Biochemist: This site on a bacterial XRE-family DNA-binding transcriptional regulator mixes greasy helical side chains with lysines and loops bearing polar groups. How does a nanobody cover the nonpolar surface while satisfying the hydrogen-bonding groups it buries?

The target is: MKDYSILKNNFGLHIKKIREAKGFSLLEVDRRCDLDESNISKIENGKVNIQLSTIFELAKGLGVEPKELLDFEI

The starting nanobody is: QLQLVESGGGLVQAGGSMRLSCAASGTIDDLLLGWHRQAPGKQRELVAKILGELEVYDDSVKGRFTISRDNTKNTVYLQMNSLKVEDTAVYYCAAIDFSEGFEQYWGQGTQVTVSS

The two are predicted to dock like this:
């Protein structure tokens, strides 16, 4: 049986890596898109499921192309 | 739960074209869908993926392969043009559902053999 929490955690770590590489705080990402600090933190820590639209909002907030967020693997 | 079944593989001459299909047992509207391939003795590698209207391709297939979807048929496609012997592999359909715990689904694979 696959452990699906691993993939969610890997996605969150990928998001966090991008944010930290750009030097953005959670608040700075919040200011750039329609996701708040708490929601971004939960995503980075693998605590929530997300919708299709959340991918595009994260890309907006992080200042990257959406395809960069899909560059994660298990 | 979600089942994926690939079809359309076979033998094709280099320079030729082939279209793969992946039929899903349920709705694909909000899934990250993709094609991967595994050549003999190699690790499985990404070929292409699609999320909504966003398409992402491995550099080795850009300009030659096109991923597409038909949500009314719950089917994802891979149009492969200008095929090379290096494209010989088993091709797998994959799906990720971000809304359902990032659950990942794989098909059984379809063989594509490109002869020179």
């Amino acid at each position: 049986m696959k452990d699906y929490s691993i993939l969610k955690n890997n996605f969150g770590l990928h998001i966090k890596k991008i944010r930290e590489a750009k030097g953005f705080s959670l608040l700075e990402v919040d200011r750039r898109c329609d996701l708040d600090e708490s929601n971004i933190s939960k995503i980075e820590n693998g605590k929530v499921n997300i919708q299709l639209s959340t991918i595009f909002e994260l890309a907006k907030g992080l200042g990257v192309e959406p395809k960069e967020l899909l560059d994660f693997e298990i | 739960q979600l089942q994926l079944v690939e079809s359309g593989g076979g033998l094709v001459q280099a320079g030729g074209s082939m279209r793969l299909s992946c039929a899903a047992s349920g709705t694909i509207d909000d899934l990250l869908l993709g094609w991967h391939r595994q050549a003999p003795g190699k690790q499985r590698e990404l070929v292409a993926k699609i999320l909504g209207e966003l398409e992402v391709y491995d550099d080795s297939v850009k300009g030659r392969f096109t991923i597409s979807r038909d949500n009314t048929k719950n089917t994802v496609y891979l149009q492969m043009n200008s095929l090379k012997v290096e494209d010989t592999a088993v091709y797998y359909c994959a799906a990720i559902d971000f809304s359902e715990g990032f659950e990942q689904y794989w098909g059984q694979g379809t063989q594509v053999t490109v002869s020179s």

Structural biologist: It starts with CDR2 against the target's helices and CDR3 beside a loop, with residues numbered sequentially along each chain. Every structure and effect on binding here comes from computation, not experiment. Each design modifies the best so far, the baseline.

Biochemist: Binder L32, in CDR1, rests against target L70. What does L32->I do?

Structural biologist: It gives a poorer predicted binder. Isoleucine only grazes target L70, perhaps because it branches closer to the backbone.

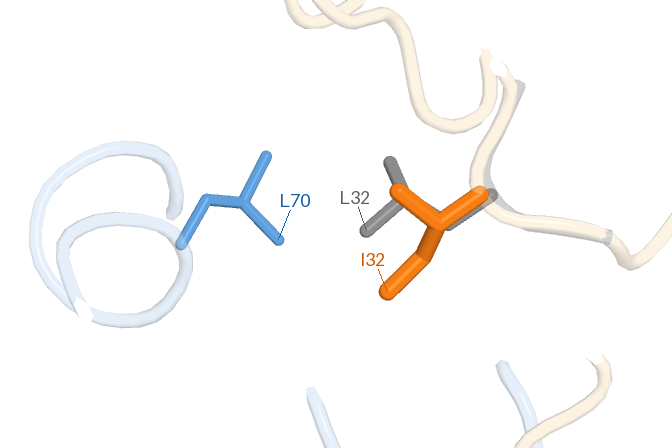
L32->I beside target L70, with the old side chain gray, the new one orange and target residues blue. In every panel, a dashed line is a polar contact in that particular model; the discussion ignores those that don't recur across predictions.

Biochemist: And L51->Y/G101->E/F102->S? Binder L51 touches target L52, I55 and L70; G101's backbone hydrogen-bonds to target N49; F102 meets target L7, K8, F11 and I50.

Structural biologist: That is predicted to bind far worse, and no reliable pose emerges. Losing the phenyl ring may matter, but the three effects are entangled.

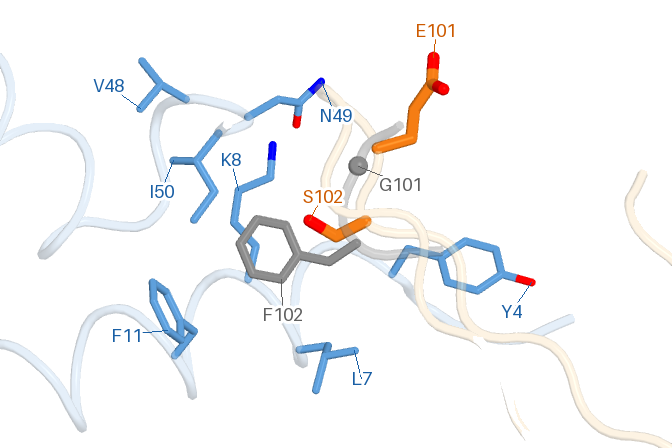
G101->E/F102->S overlaid on the baseline pose, near target L7, K8, F11, N49 and I50.

Biochemist: What about F102->K alone, at that same cluster?

Structural biologist: The calculation strongly disfavors it. Its placement is uncertain, but a charged amine probably suits those largely nonpolar surroundings poorly.

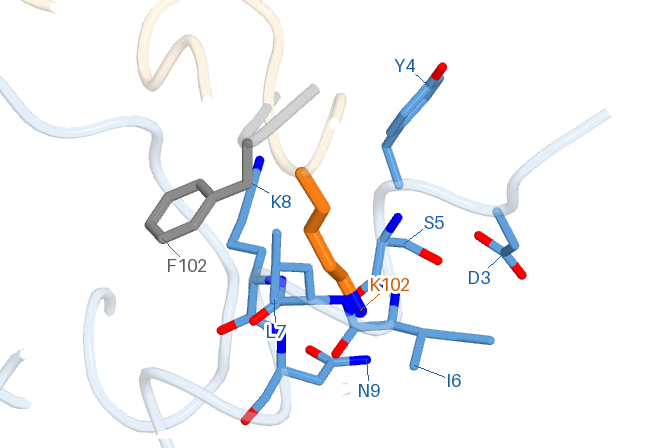
F102->K overlaid on the baseline pose, near target Y4, L7 and K8.

Biochemist: Take L51->P/L54->I/G101->D, which also involves binder L54, lying against target P66, K67 and L70.

Structural biologist: It is a much poorer predicted binder, with no dependable pose. Proline could distort CDR2, and aspartate could strain a turn that suits glycine, though neither is isolated.

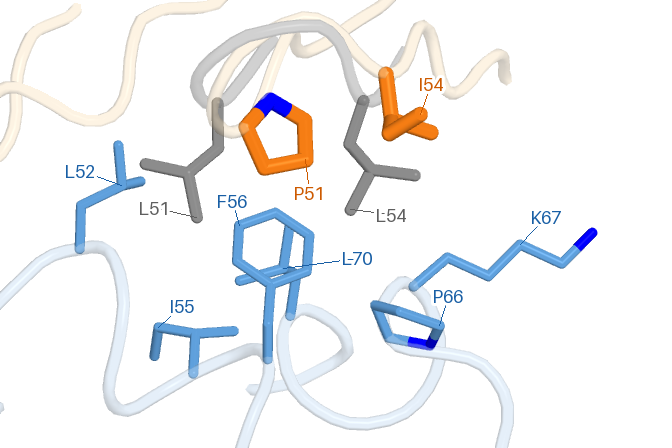
L51->P/L54->I overlaid on the baseline pose, near target L52, I55, P66, K67 and L70.

Biochemist: How about L32->R/I96->P/F98->W? Binder I96 touches target L7, while F98 pairs backbones with target I50 and contacts I50, I55 and F72.

Structural biologist: It is predicted to bind much worse and cannot be placed reliably. A buried charge, a kinked loop or an oversized ring could each be responsible.

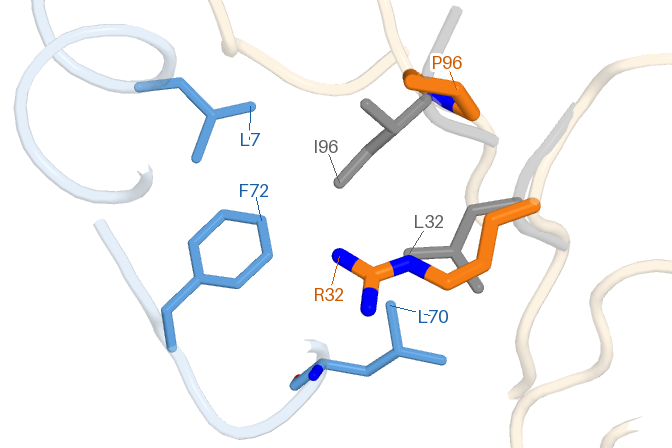
L32->R/I96->P overlaid on the baseline pose, near target L7, L70 and F72.

Biochemist: Binder E103 leans on target Y4. What comes of E103->F?

Structural biologist: It is predicted to bind about equally well, so the baseline stays. Phenylalanine also meets target Y4, suggesting that this contact needs neither charge nor aromaticity.

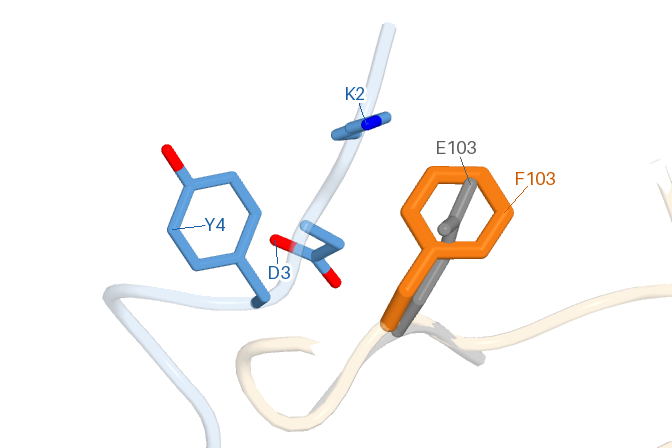
E103->F beside target K2, D3 and Y4.

Biochemist: Binder K49 lies along target L70 and hydrogen-bonds to its backbone. And K49->N?

Structural biologist: The calculation disfavors it, and the pose is uncertain. Asparagine can donate hydrogen bonds but is probably too short to replace lysine here.

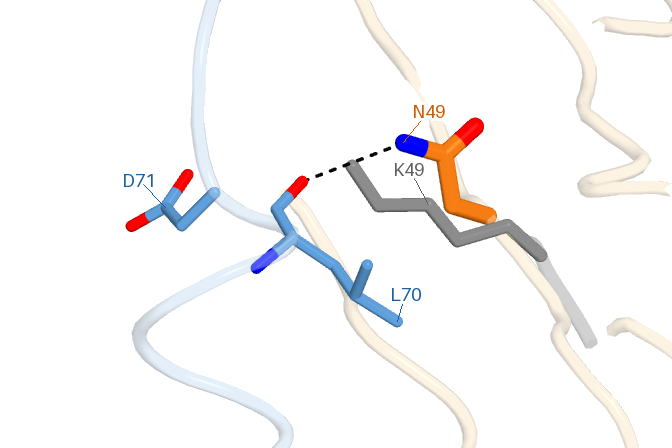
K49->N beside target L70 and D71.

Biochemist: What does F102->V do where the ring meets target L7, K8, F11 and I50?

Structural biologist: It makes a far poorer predicted binder, without a trustworthy pose. Valine is nonpolar but small, so hydrophobicity alone seems insufficient.

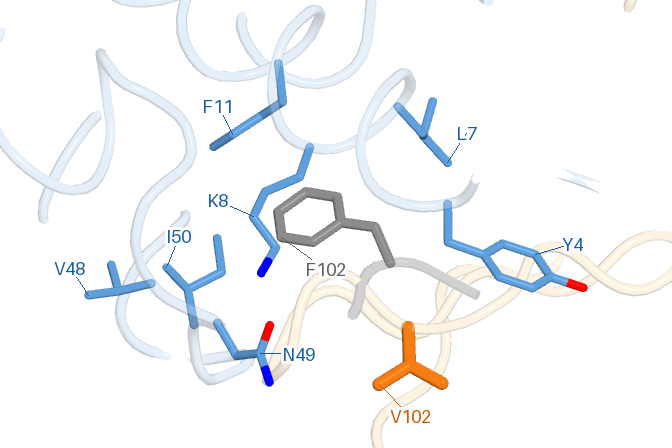
F102->V overlaid on the baseline pose, near target L7, K8, F11 and I50.

Biochemist: Binder Q104 only brushes target K2, Y4, L7 and I74. How does Q104->L fare?

Structural biologist: It is predicted to bind better and becomes the baseline. Leucine settles against target L7, plausibly burying nonpolar surface that the amide covered poorly.

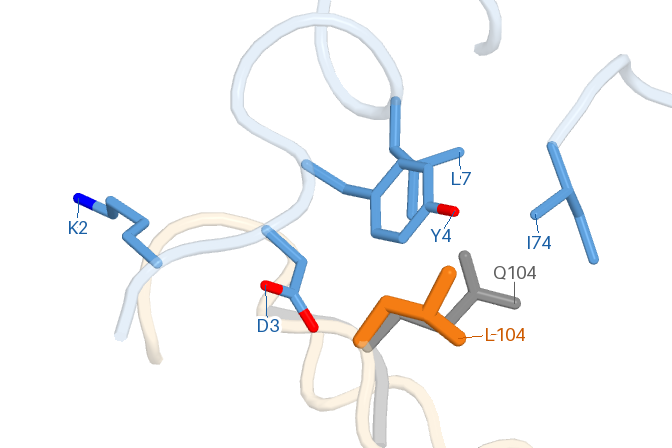
Q104->L beside target K2, Y4, L7 and I74.

Biochemist: And L51->N, where the binder's leucine meets target L52, I55 and L70?

Structural biologist: That design is heavily disfavored by the calculation and lacks a reliable pose. Asparagine is similar in size, so the likely cost is putting an amide among hydrocarbon side chains that cannot hydrogen-bond to it.

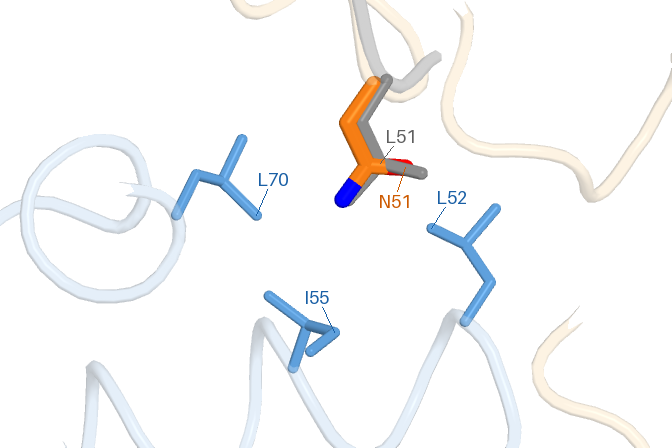
L51->N overlaid on the baseline pose, near target L52, I55 and L70.

Biochemist: What about F98->V, replacing the ring that contacts target I50, I55 and F72?

Structural biologist: It is a poorer predicted binder. Valine keeps the backbone bond and touches target I50 and Q51, but no longer I55 or F72. Its short, branched side chain may fill the space badly.

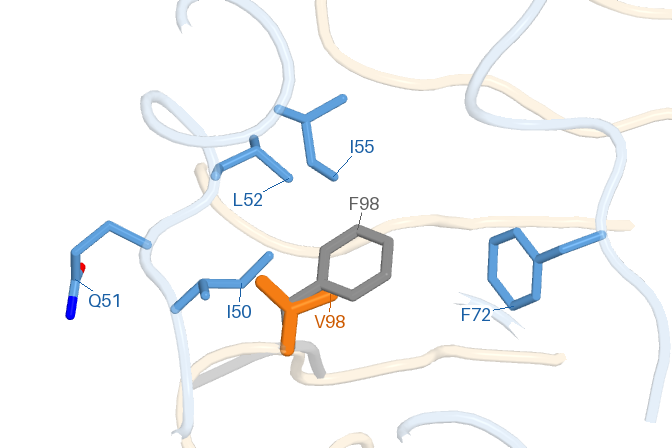
F98->V beside target I50, Q51, I55 and F72.

Biochemist: And F98->M, replacing the same ring?

Structural biologist: The calculation favors it, and it joins the baseline. Methionine keeps the bond and packing with target I50. It also gives up I55 and F72, so that loss alone cannot explain valine's result. Meanwhile binder V56 gains target L70 and binder F102 gains target F72, so a flexible chain may let the interface settle.

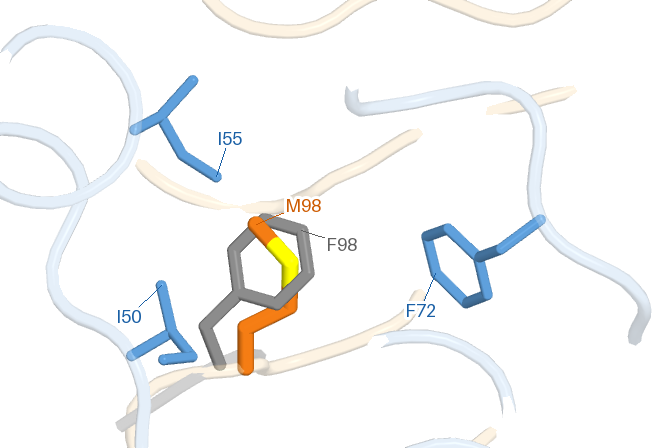
F98->M beside target I50, I55 and F72.

Biochemist: Binder V56 now contacts target K67 and L70. What happens with V56->W?

Structural biologist: It is predicted to bind far worse. Tryptophan merely skims target K67 and D71, and binder L54 loses target K67. The indole is probably too bulky to fit.

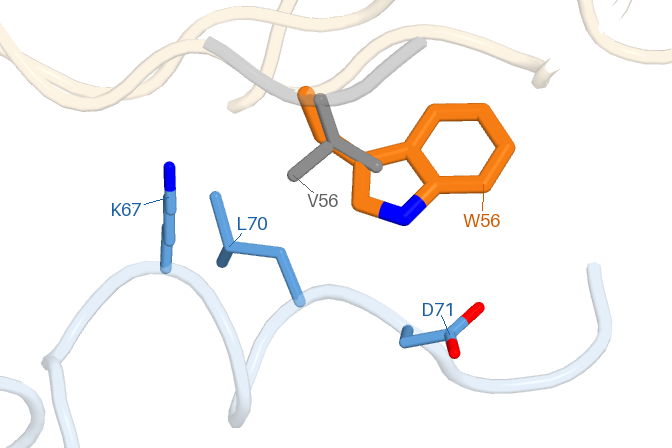
V56->W beside target K67, L70 and D71.

Biochemist: Consider G52->A/E55->I/S99->A. Binder G52 has no steady contact, E55 grazes target K67, and S99's backbone hydrogen-bonds to target N49 and I50.

Structural biologist: This is a better predicted binder, and all three mutations carry forward. Binder A52 reaches target L52, binder I55 still only grazes target K67, and A99 keeps both bonds, which need no hydroxyl. Binder V56 loses target K67. The added methyl at 52 may help, but no single mutation can take the credit.

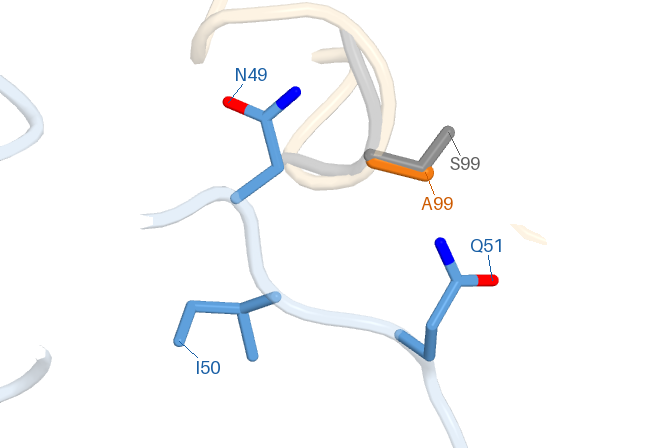
S99->A beside target N49, I50 and Q51.

Biochemist: What of E53->S/F102->L/L104->Y? Binder E53 touches target F56, F102 sits in its cluster, and L104 meets target L7.

Structural biologist: The calculation strongly disfavors it and finds no convincing pose. Three packing residues change together, leaving the cause open.

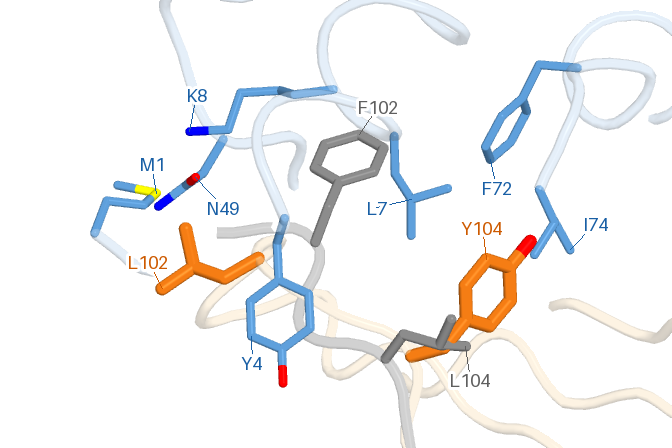
F102->L/L104->Y overlaid on the baseline pose, near target Y4, L7, K8, F72 and I74.

Biochemist: Binder L32 now touches target F72 as well as L70. How does L32->I fare on this baseline?

Structural biologist: Predicted binding is about unchanged, so leucine stays. Isoleucine holds both contacts this time, suggesting that its earlier penalty depends on the surrounding interface.

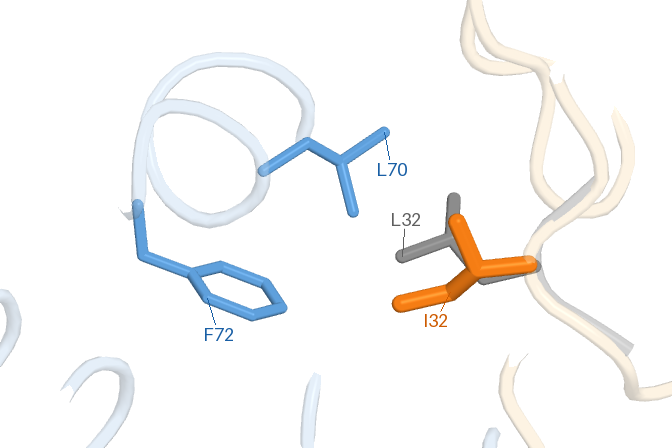
L32->I beside target L70 and F72.

Biochemist: And F102->L alone, with the ring now contacting target L7, K8, F11, I50 and F72?

Structural biologist: It is a much poorer predicted binder. Leucine retains only target L7 and K8. Binder L32 also loses target L70 and binder L51 loses target I55, although binder K49 gains a hydrogen bond to target F72's backbone. The ring's reach and flat shape seem necessary to span the cluster.

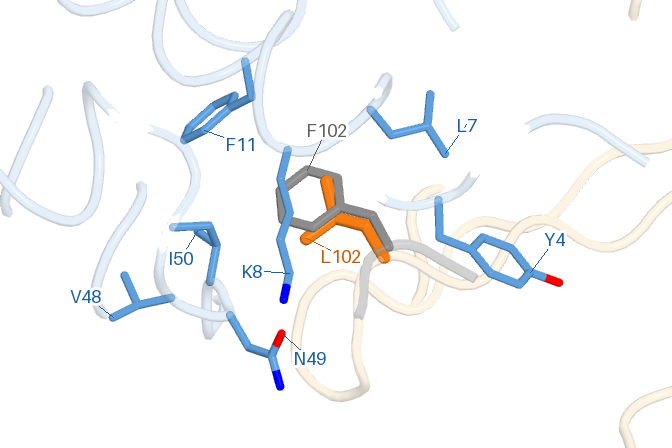
F102->L beside target L7, K8, F11 and I50.

Biochemist: Which design comes out best overall?

Structural biologist: The one carrying G52->A/E55->I/F98->M/S99->A/Q104->L, which is predicted to bind far better than the start and has a confidently modelled interface.

Its sequence is: QLQLVESGGGLVQAGGSMRLSCAASGTIDDLLLGWHRQAPGKQRELVAKILAELIVYDDSVKGRFTISRDNTKNTVYLQMNSLKVEDTAVYYCAAIDMAEGFELYWGQGTQVTVSS

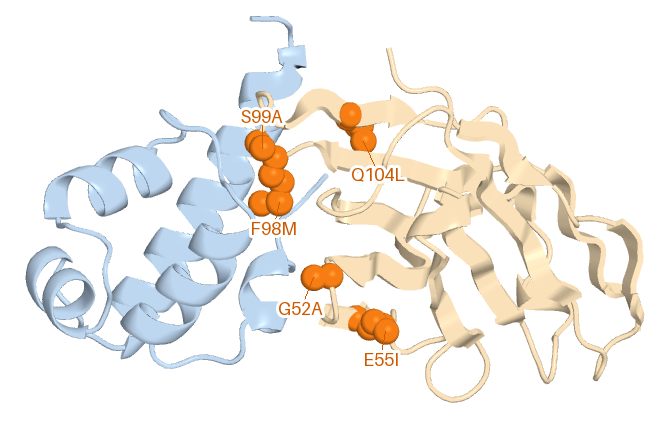
The final complex, with the target pale blue, the binder pale orange and side chains that differ from the start as orange spheres.

Biochemist: So what does this target want from a binder?

Structural biologist: The predictions favor well-fitted nonpolar side chains, supported by hydrogen bonds involving the backbone. In CDR3, that means phenylalanine at 102, flexible methionine at 98 and leucine at 104, with the backbones of 98, 99 and 101 bonding to target N49 and I50. In CDR2, they favor leucine at 51, a long lysine at 49 reaching target L70, and compact valine at 56. Binder A52, I55 and A99 are supported only as a set, while 103 accepts glutamate or phenylalanine, and leucine is the safer choice at 32.

They disfavor smaller or charged residues at binder 102, a polar amide at 51, a shorter donor at 49, valine at 98 and a bulky ring at 56.